Biochemist: The target is a coiled coil domain-containing protein from Cyanophyceae, possibly just one domain of it.

Target sequence: MTTLSQKEAYQEKVQAEFDKLSARIDELRAKADLAKADAKIQYNNQLEELQVKQQAVQAKLTEFQESSASALEEVQAGLETVWKDLTVTFDNAVTAFNSDKS

The starting 69-residue minibinder: SRAALIARLKRYKSALKVYQQSEQNLKKILKAAKDDEGRYSIKRLIRRTAQRIRNYQRRIRRVKRKLAQ

Predicted complex (target, then binder):
């Protein structure tokens, strides 16, 4: 009865957080474009990993939106897993970008 | 519900602020970029960010309208 309303609220929350993180990843991408050749290789590897995980979160958000009420808990758990993985990978990338800065 | 709309509005405003700051930061990075490939890439990111700003502004107006009902 209220499950559809809870589904929509949860999806909008995660989508907004994903959009905010994606903006920060775009800033890292722009910084990598300015980097010197040696640092660029490491930055591009980290950005590539982030892009794959962004795609995974987007796919799970779509799957969650299309899920029936009976599948919501399992799809939500999967979404939380890929979201946590993306945020951890992002934190590691920020640390790497900042530690390379002199 | 009204509470759900208020929470949604708060989330949208938070995302809008982040995108607006990101647009400003990307414009600063663009000024530092000298090579054509980097400048083109950063300009593309700025265009995408501007579209996301417009989308969130539209969503915010819709939610505000619903709250006023």
């Amino acid at each position: 009865m209220t499950t559809l309303s809870q589904k929509e609220a949860y999806q909008e929350k995660v989508q907004a957080e994903f959009d905010k993180l994606s903006a920060r990843i775009d800033e890292l991408r722009a910084k990598a474009d300015l980097a010197k050749a040696d640092a660029k290789i490491q930055y591009n590897n980290q950005l590539e990993e982030l892009q794959v995980k962004q795609q995974a979160v987007q796919a799970k958000l779509t799957e969650f939106q299309e899920s029936s009420a009976s599948a919501l808990e399992e799809v939500q758990a999967g979404l939380e897993t890929v979201w946590k993985d993306l945020t951890v990978t992002f934190d590691n990338a920020v640390t790497a970008f900042n530690s390379d800065k002199s | 519900s009204r509470a759900a709309l208020i929470a949604r509005l708060k989330r949208y405003k938070s995302a809008l602020k982040v995108y607006q700051q990101s647009e400003q930061n990307l414009k600063k990075i663009l000024k530092a970029a000298k090579d054509d490939e980097g400048r083109y890439s950063i300009k593309r990111l700025i265009r995408r960010t501007a579209q996301r700003i417009r989308n969130y502004q539209r969503r915010i107006r819709r939610v505000k309208r619903k709250l006023a009902q």

Where does it sit?

Structural biologist: Along a helical stretch of the target from E8 to L34, where charged side chains are interspersed with alanines. Two binder helices face it. All structures and binding changes here are computed predictions, not measurements.

Biochemist: The first trial edits the binder with S22K and R52H. Its S22 hydrogen-bonds to target E27, while R52 has no steady partner. Would you expect this to help engagement?

Structural biologist: No, it should hinder it greatly. The variant has no reliable placement on the target. Lysine may fit poorly in the serine's space, but either edit could be responsible.

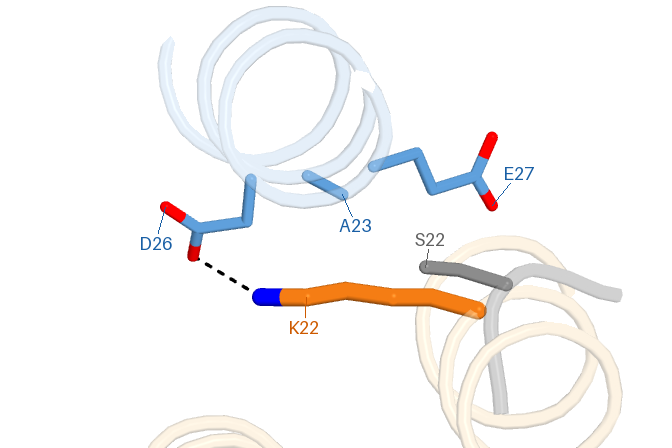
S22K near target A23, D26 and E27, with the old side chain gray, the new one orange and target residues blue. Each close-up shows one of several predicted models, with close polar atoms joined by dashes; the text follows the consensus of the predictions, so the two can differ.

Biochemist: Back on the starting design, are Y12V and R52K bad news? Binder Y12 only grazes target E12, and R52 makes no lasting contact.

Structural biologist: Yes, predicted binding is weaker. Again the complex is uncertain, and such sparse original contacts don't explain the loss.

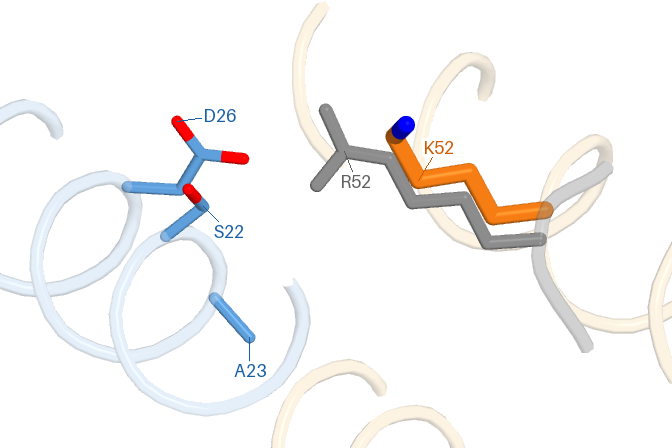
R52K beside target S22, A23 and D26.

Biochemist: Binder A15 rests against target K20, and N25 both packs against and hydrogen-bonds to target E27. What happens with A15E and N25Y?

Structural biologist: Predicted binding stays about the same, so neither is kept. The glutamate only brushes target A16 and K20, while the tyrosine packs on E27 without the hydrogen bond. Binder Y56 also loses its bond to target D19, but R11 gains a salt bridge to target E12, so gains and losses may cancel.

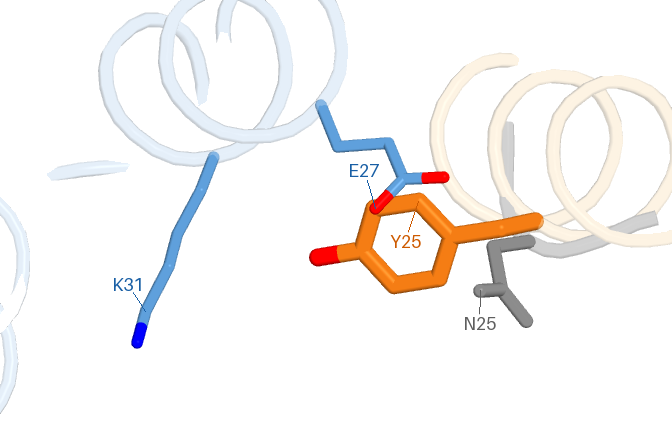
N25Y with target E27 and K31.

Biochemist: Would you expect R8F and E37D to help? Binder R8 packs against target E12 and forms a salt bridge with it; E37 has no regular partner.

Structural biologist: Yes, they should help a great deal, and this becomes the best design so far. The phenylalanine lies against target A9 and E12, while the aspartate stays out of contact. Covering an alanine and a glutamate's carbon stem may be worth more than an exposed salt bridge, though R8F isn't tested alone.

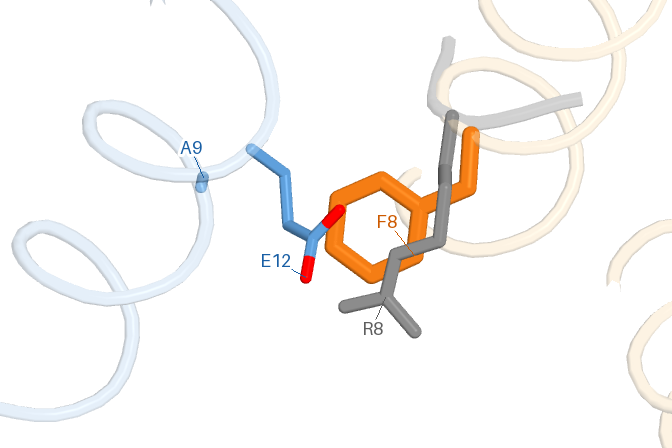
R8F against target A9 and E12.

Biochemist: On that design, are A15H and L26Y bad news? Binder A15 packs on target K20, and L26 lightly touches target D26, E27 and A30.

Structural biologist: Yes, very bad news for predicted binding. The histidine meets target A16 and K20, and the tyrosine meets E27, but binder S14 and V18 both lose hold of target K20. The two rings may push the helix out of its close fit.

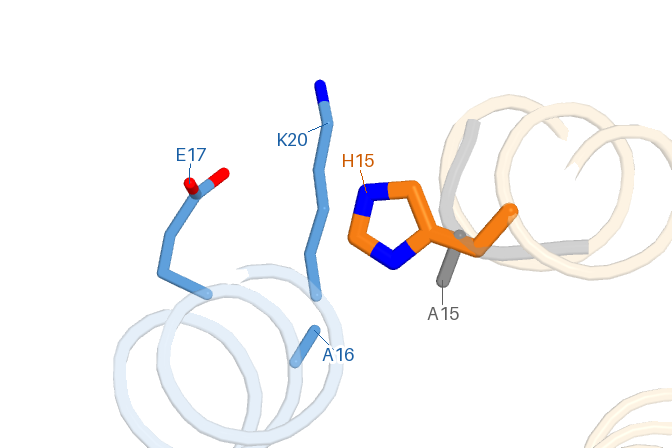
A15H among target A16, E17 and K20.

Biochemist: What happens with L26M and L45E? Binder L26 has those same light contacts, and L45 lies against target D26, R29 and A30.

Structural biologist: Predicted binding falls sharply, and no dependable arrangement emerges. Glutamate would put a negative charge near target D26 in place of a hydrophobic contact. That is a plausible cause, although the methionine may contribute.

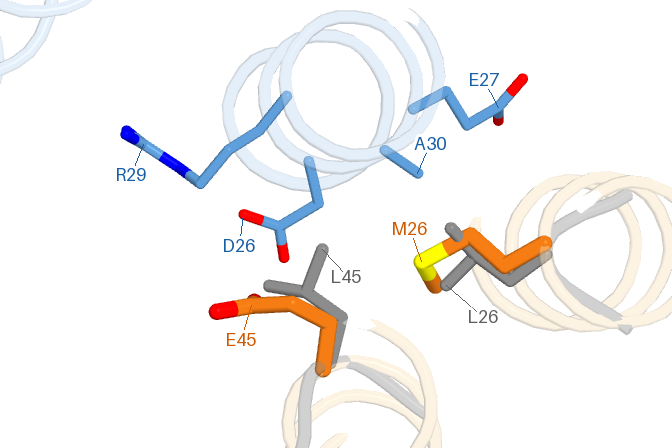
L45E and L26M overlaid on the earlier design's pose, with target D26, E27, R29 and A30.

Biochemist: Binder Y19 hydrogen-bonds to the backbone of target D19 and packs on D19 and A23. Binder Y56 also bonds to and packs on that aspartate. Should Y19A and Y56L help?

Structural biologist: No, they should hinder engagement. The alanine scarcely reaches target A23, and the leucine keeps only the packing on D19. Neither side chain can hydrogen-bond, so leaving target D19 without both polar partners probably matters.

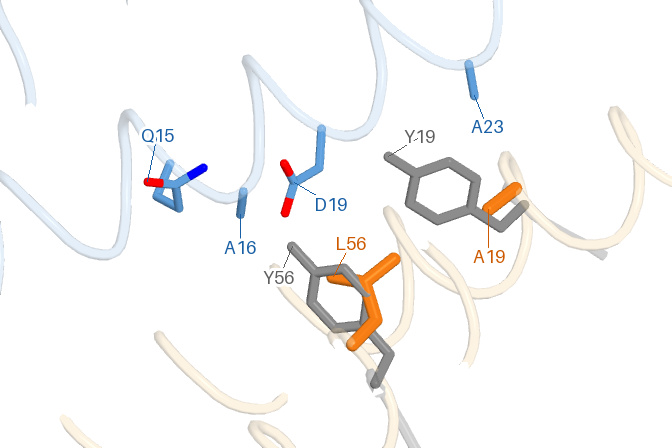
Y56L and Y19A with target Q15, A16, D19 and A23.

Biochemist: Are Y12H and S22Y bad news? In the best design so far, binder Y12 hydrogen-bonds to target E12, and S22 bonds to and packs against target E27.

Structural biologist: Yes, predicted binding is far weaker, with no trustworthy pose. A tyrosine may be too large for binder position 22, but the histidine could also disturb the bond to target E12.

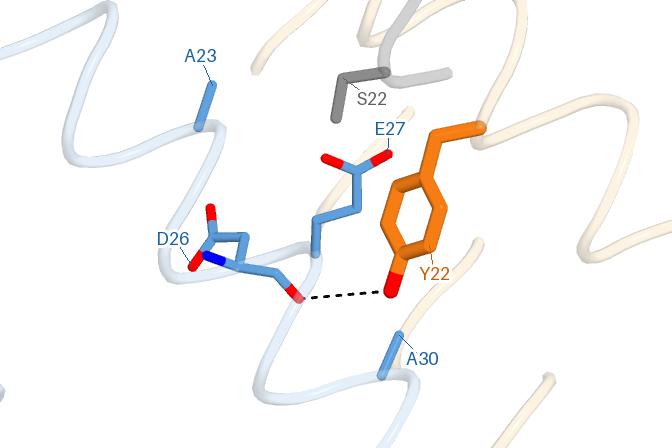
S22Y near target A23, D26, E27 and A30.

Biochemist: Binder R11 packs against target K13. What happens with R11W alone?

Structural biologist: Predicted binding rises greatly, making this the best design so far. The tryptophan spans target A9, E12 and K13, and as the only edit it earns the credit. Its broad ring probably covers the alanine and the neighboring carbon stems better, and it removes a positive charge beside a lysine.

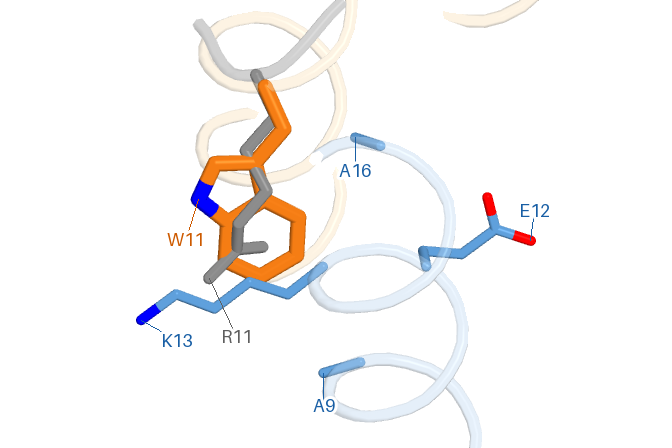
R11W with target A9, E12, K13 and A16.

Biochemist: With that tryptophan in place, would you expect S22N and Y56Q to help? Binder S22 bonds to and packs on target E27, and Y56 does likewise with target D19.

Structural biologist: No, they should hinder engagement badly. The asparagine turns to target A23, packing there and bonding to its backbone, while the glutamine finds no steady partner. Binder Y19 also loses its bond to the backbone of target D19. Loosening the hold on both D19 and E27 may explain the drop.

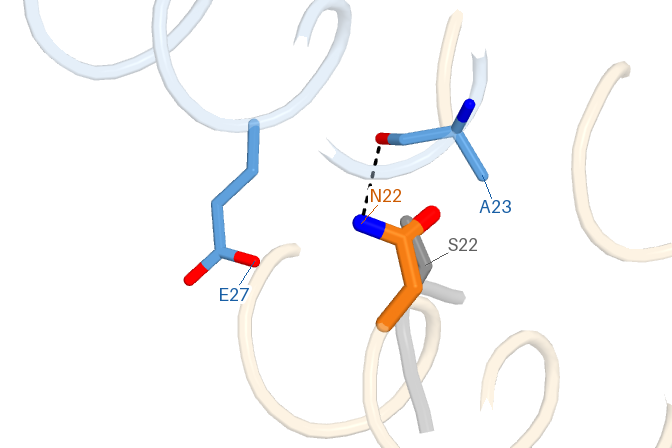
S22N beside target A23 and E27.

Biochemist: Are A15M and I29R bad news? Binder A15 sits against target K20, and I29 against target A30 and L34.

Structural biologist: Yes, the prediction is much worse, and the binder's position becomes uncertain. Arginine would bring charge onto a hydrophobic patch, and methionine might crowd the alanine's space. This trial can't separate the two.

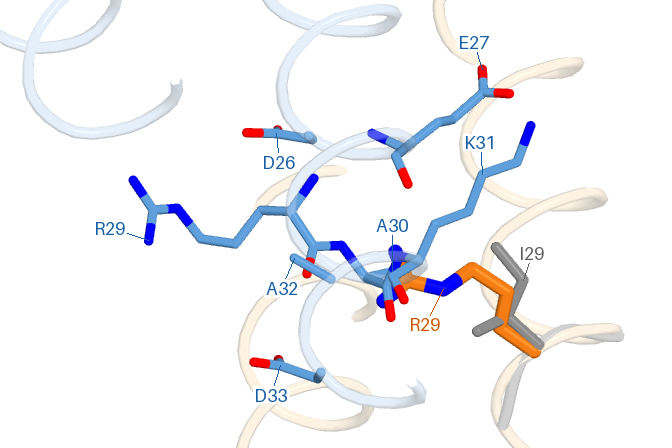
I29R overlaid on the earlier design's pose, with target D26, E27, R29, A30, K31, A32 and D33.

Biochemist: What happens with A15V and L45I? Binder A15 packs on target K20, and L45 on target D26 and A30.

Structural biologist: Predicted binding stays put, and neither edit is carried forward. The valine touches target A16 and K20, and the isoleucine touches D26, R29 and A30. These modest hydrophobic swaps seem to preserve the fit without improving it.

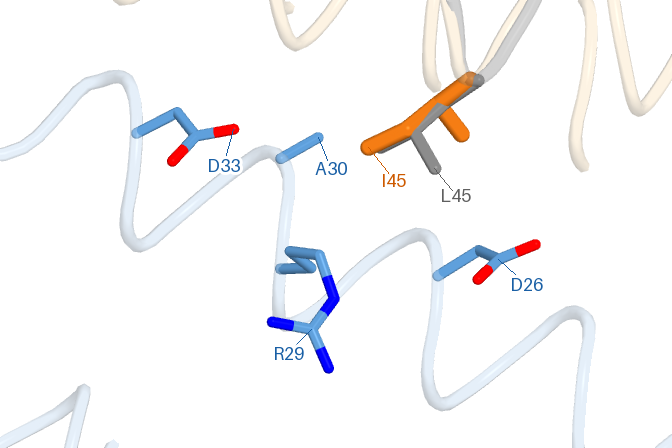
L45I with target D26, R29, A30 and D33.

Biochemist: Would you expect Y19N and S41H to help? Binder Y19 bonds to the backbone of target D19 and packs on D19 and A23, while S41 hydrogen-bonds to target D33.

Structural biologist: Yes, they should help, and both join the best design so far. The asparagine gives up the packing but retains the backbone bond. The histidine keeps the bond to target D33 and adds packing on R29 and D33. Preserving both bonds while extending contact at this end may account for the gain, though neither edit is isolated.

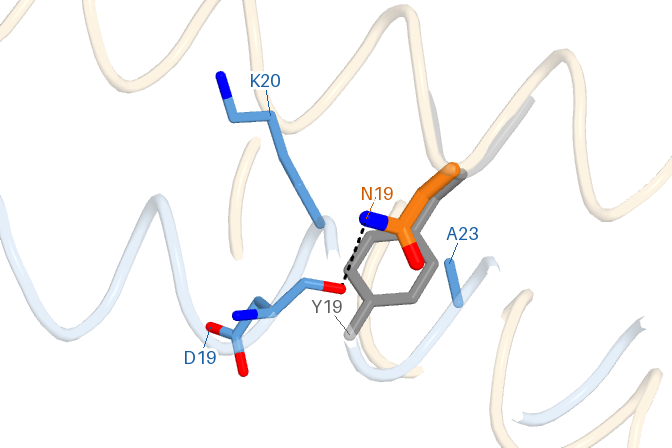
Y19N near target D19, K20 and A23.

Biochemist: From there, are S14E and N19P bad news? Binder S14 hydrogen-bonds to target K20, and N19 to the backbone of target D19.

Structural biologist: Yes, predicted binding drops steeply. The glutamate forms no lasting contact, despite the nearby lysine, and the proline just skims target K20 and A23. Binder Y56 loses its bond to target D19 as well. Proline cannot donate a hydrogen bond and tends to kink helices, which may add to the damage.

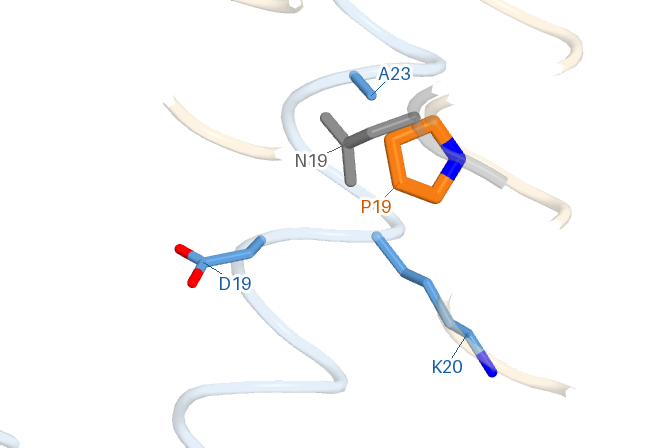
N19P with target D19, K20 and A23.

Biochemist: Binder A32 grazes target L34, and I42 packs on target A30 and D33. What happens with A32I and I42Y?

Structural biologist: Predicted binding decreases. The new isoleucine makes no consistent contact. The tyrosine still packs on target A30 and D33, but binder H41 loses both its bond and its packing with D33, so the larger ring may displace its neighbor.

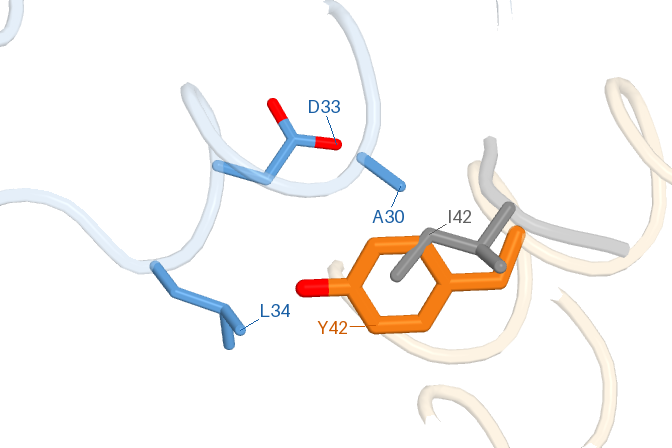
I42Y beside target A30, D33 and L34.

Biochemist: Would you expect S22I alone to help? Binder S22 packs on target A23 and E27 and hydrogen-bonds to E27.

Structural biologist: No, predicted engagement seems essentially unaffected, so the serine stays. Isoleucine packs on target A23, R24 and E27, perhaps making up for the missing hydrogen bond. That bond therefore looks replaceable, and the position can take a somewhat larger residue.

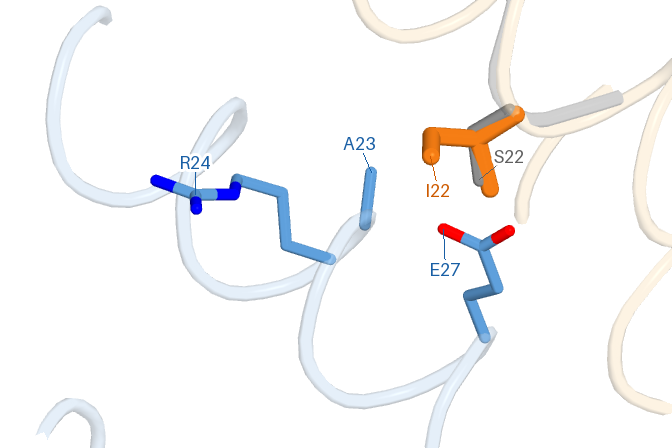
S22I with target A23, R24 and E27.

Biochemist: Which design is best overall?

Structural biologist: The one carrying R8F, R11W, Y19N, E37D and S41H. It has a confidently modelled interface and is predicted to bind far better than the start.

Final sequence: SRAALIAFLKWYKSALKVNQQSEQNLKKILKAAKDDDGRYHIKRLIRRTAQRIRNYQRRIRRVKRKLAQ

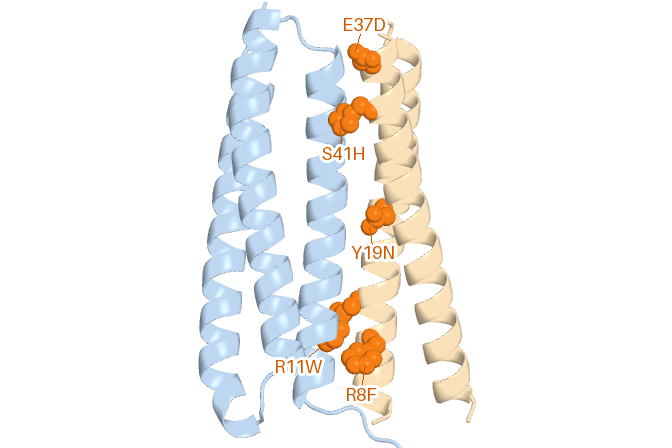
The whole final complex, with the target pale blue, the binder pale orange and side chains that differ from the start as orange spheres.

Biochemist: So what does this target want from a binder?

Structural biologist: The predictions favor aromatic rings at binder positions 8 and 11, covering target A9, E12 and K13, with the clearest evidence for tryptophan at 11. Binder Y12 adds a hydrogen bond to target E12.

In the middle, they favor polar partners: binder N19 and Y56 for target D19, binder S14 for target K20, and binder S22 and N25 for target E27. Alanine or valine suits binder position 15, and isoleucine is tolerated at 22. Binder R48 and R52 form salt bridges with target D26.

Farther along, they favor aliphatic residues at binder positions 26, 29, 42 and 45, around target E27, A30 and L34, with histidine at 41 reaching target R29 and D33.

They disfavor charge at binder positions 29 and 45, proline at 19, replacing Y56, lysine or asparagine at 22, methionine at 15, and rings at 15, 22, 26 or 42. Those warnings all come from paired edits, so each is tentative.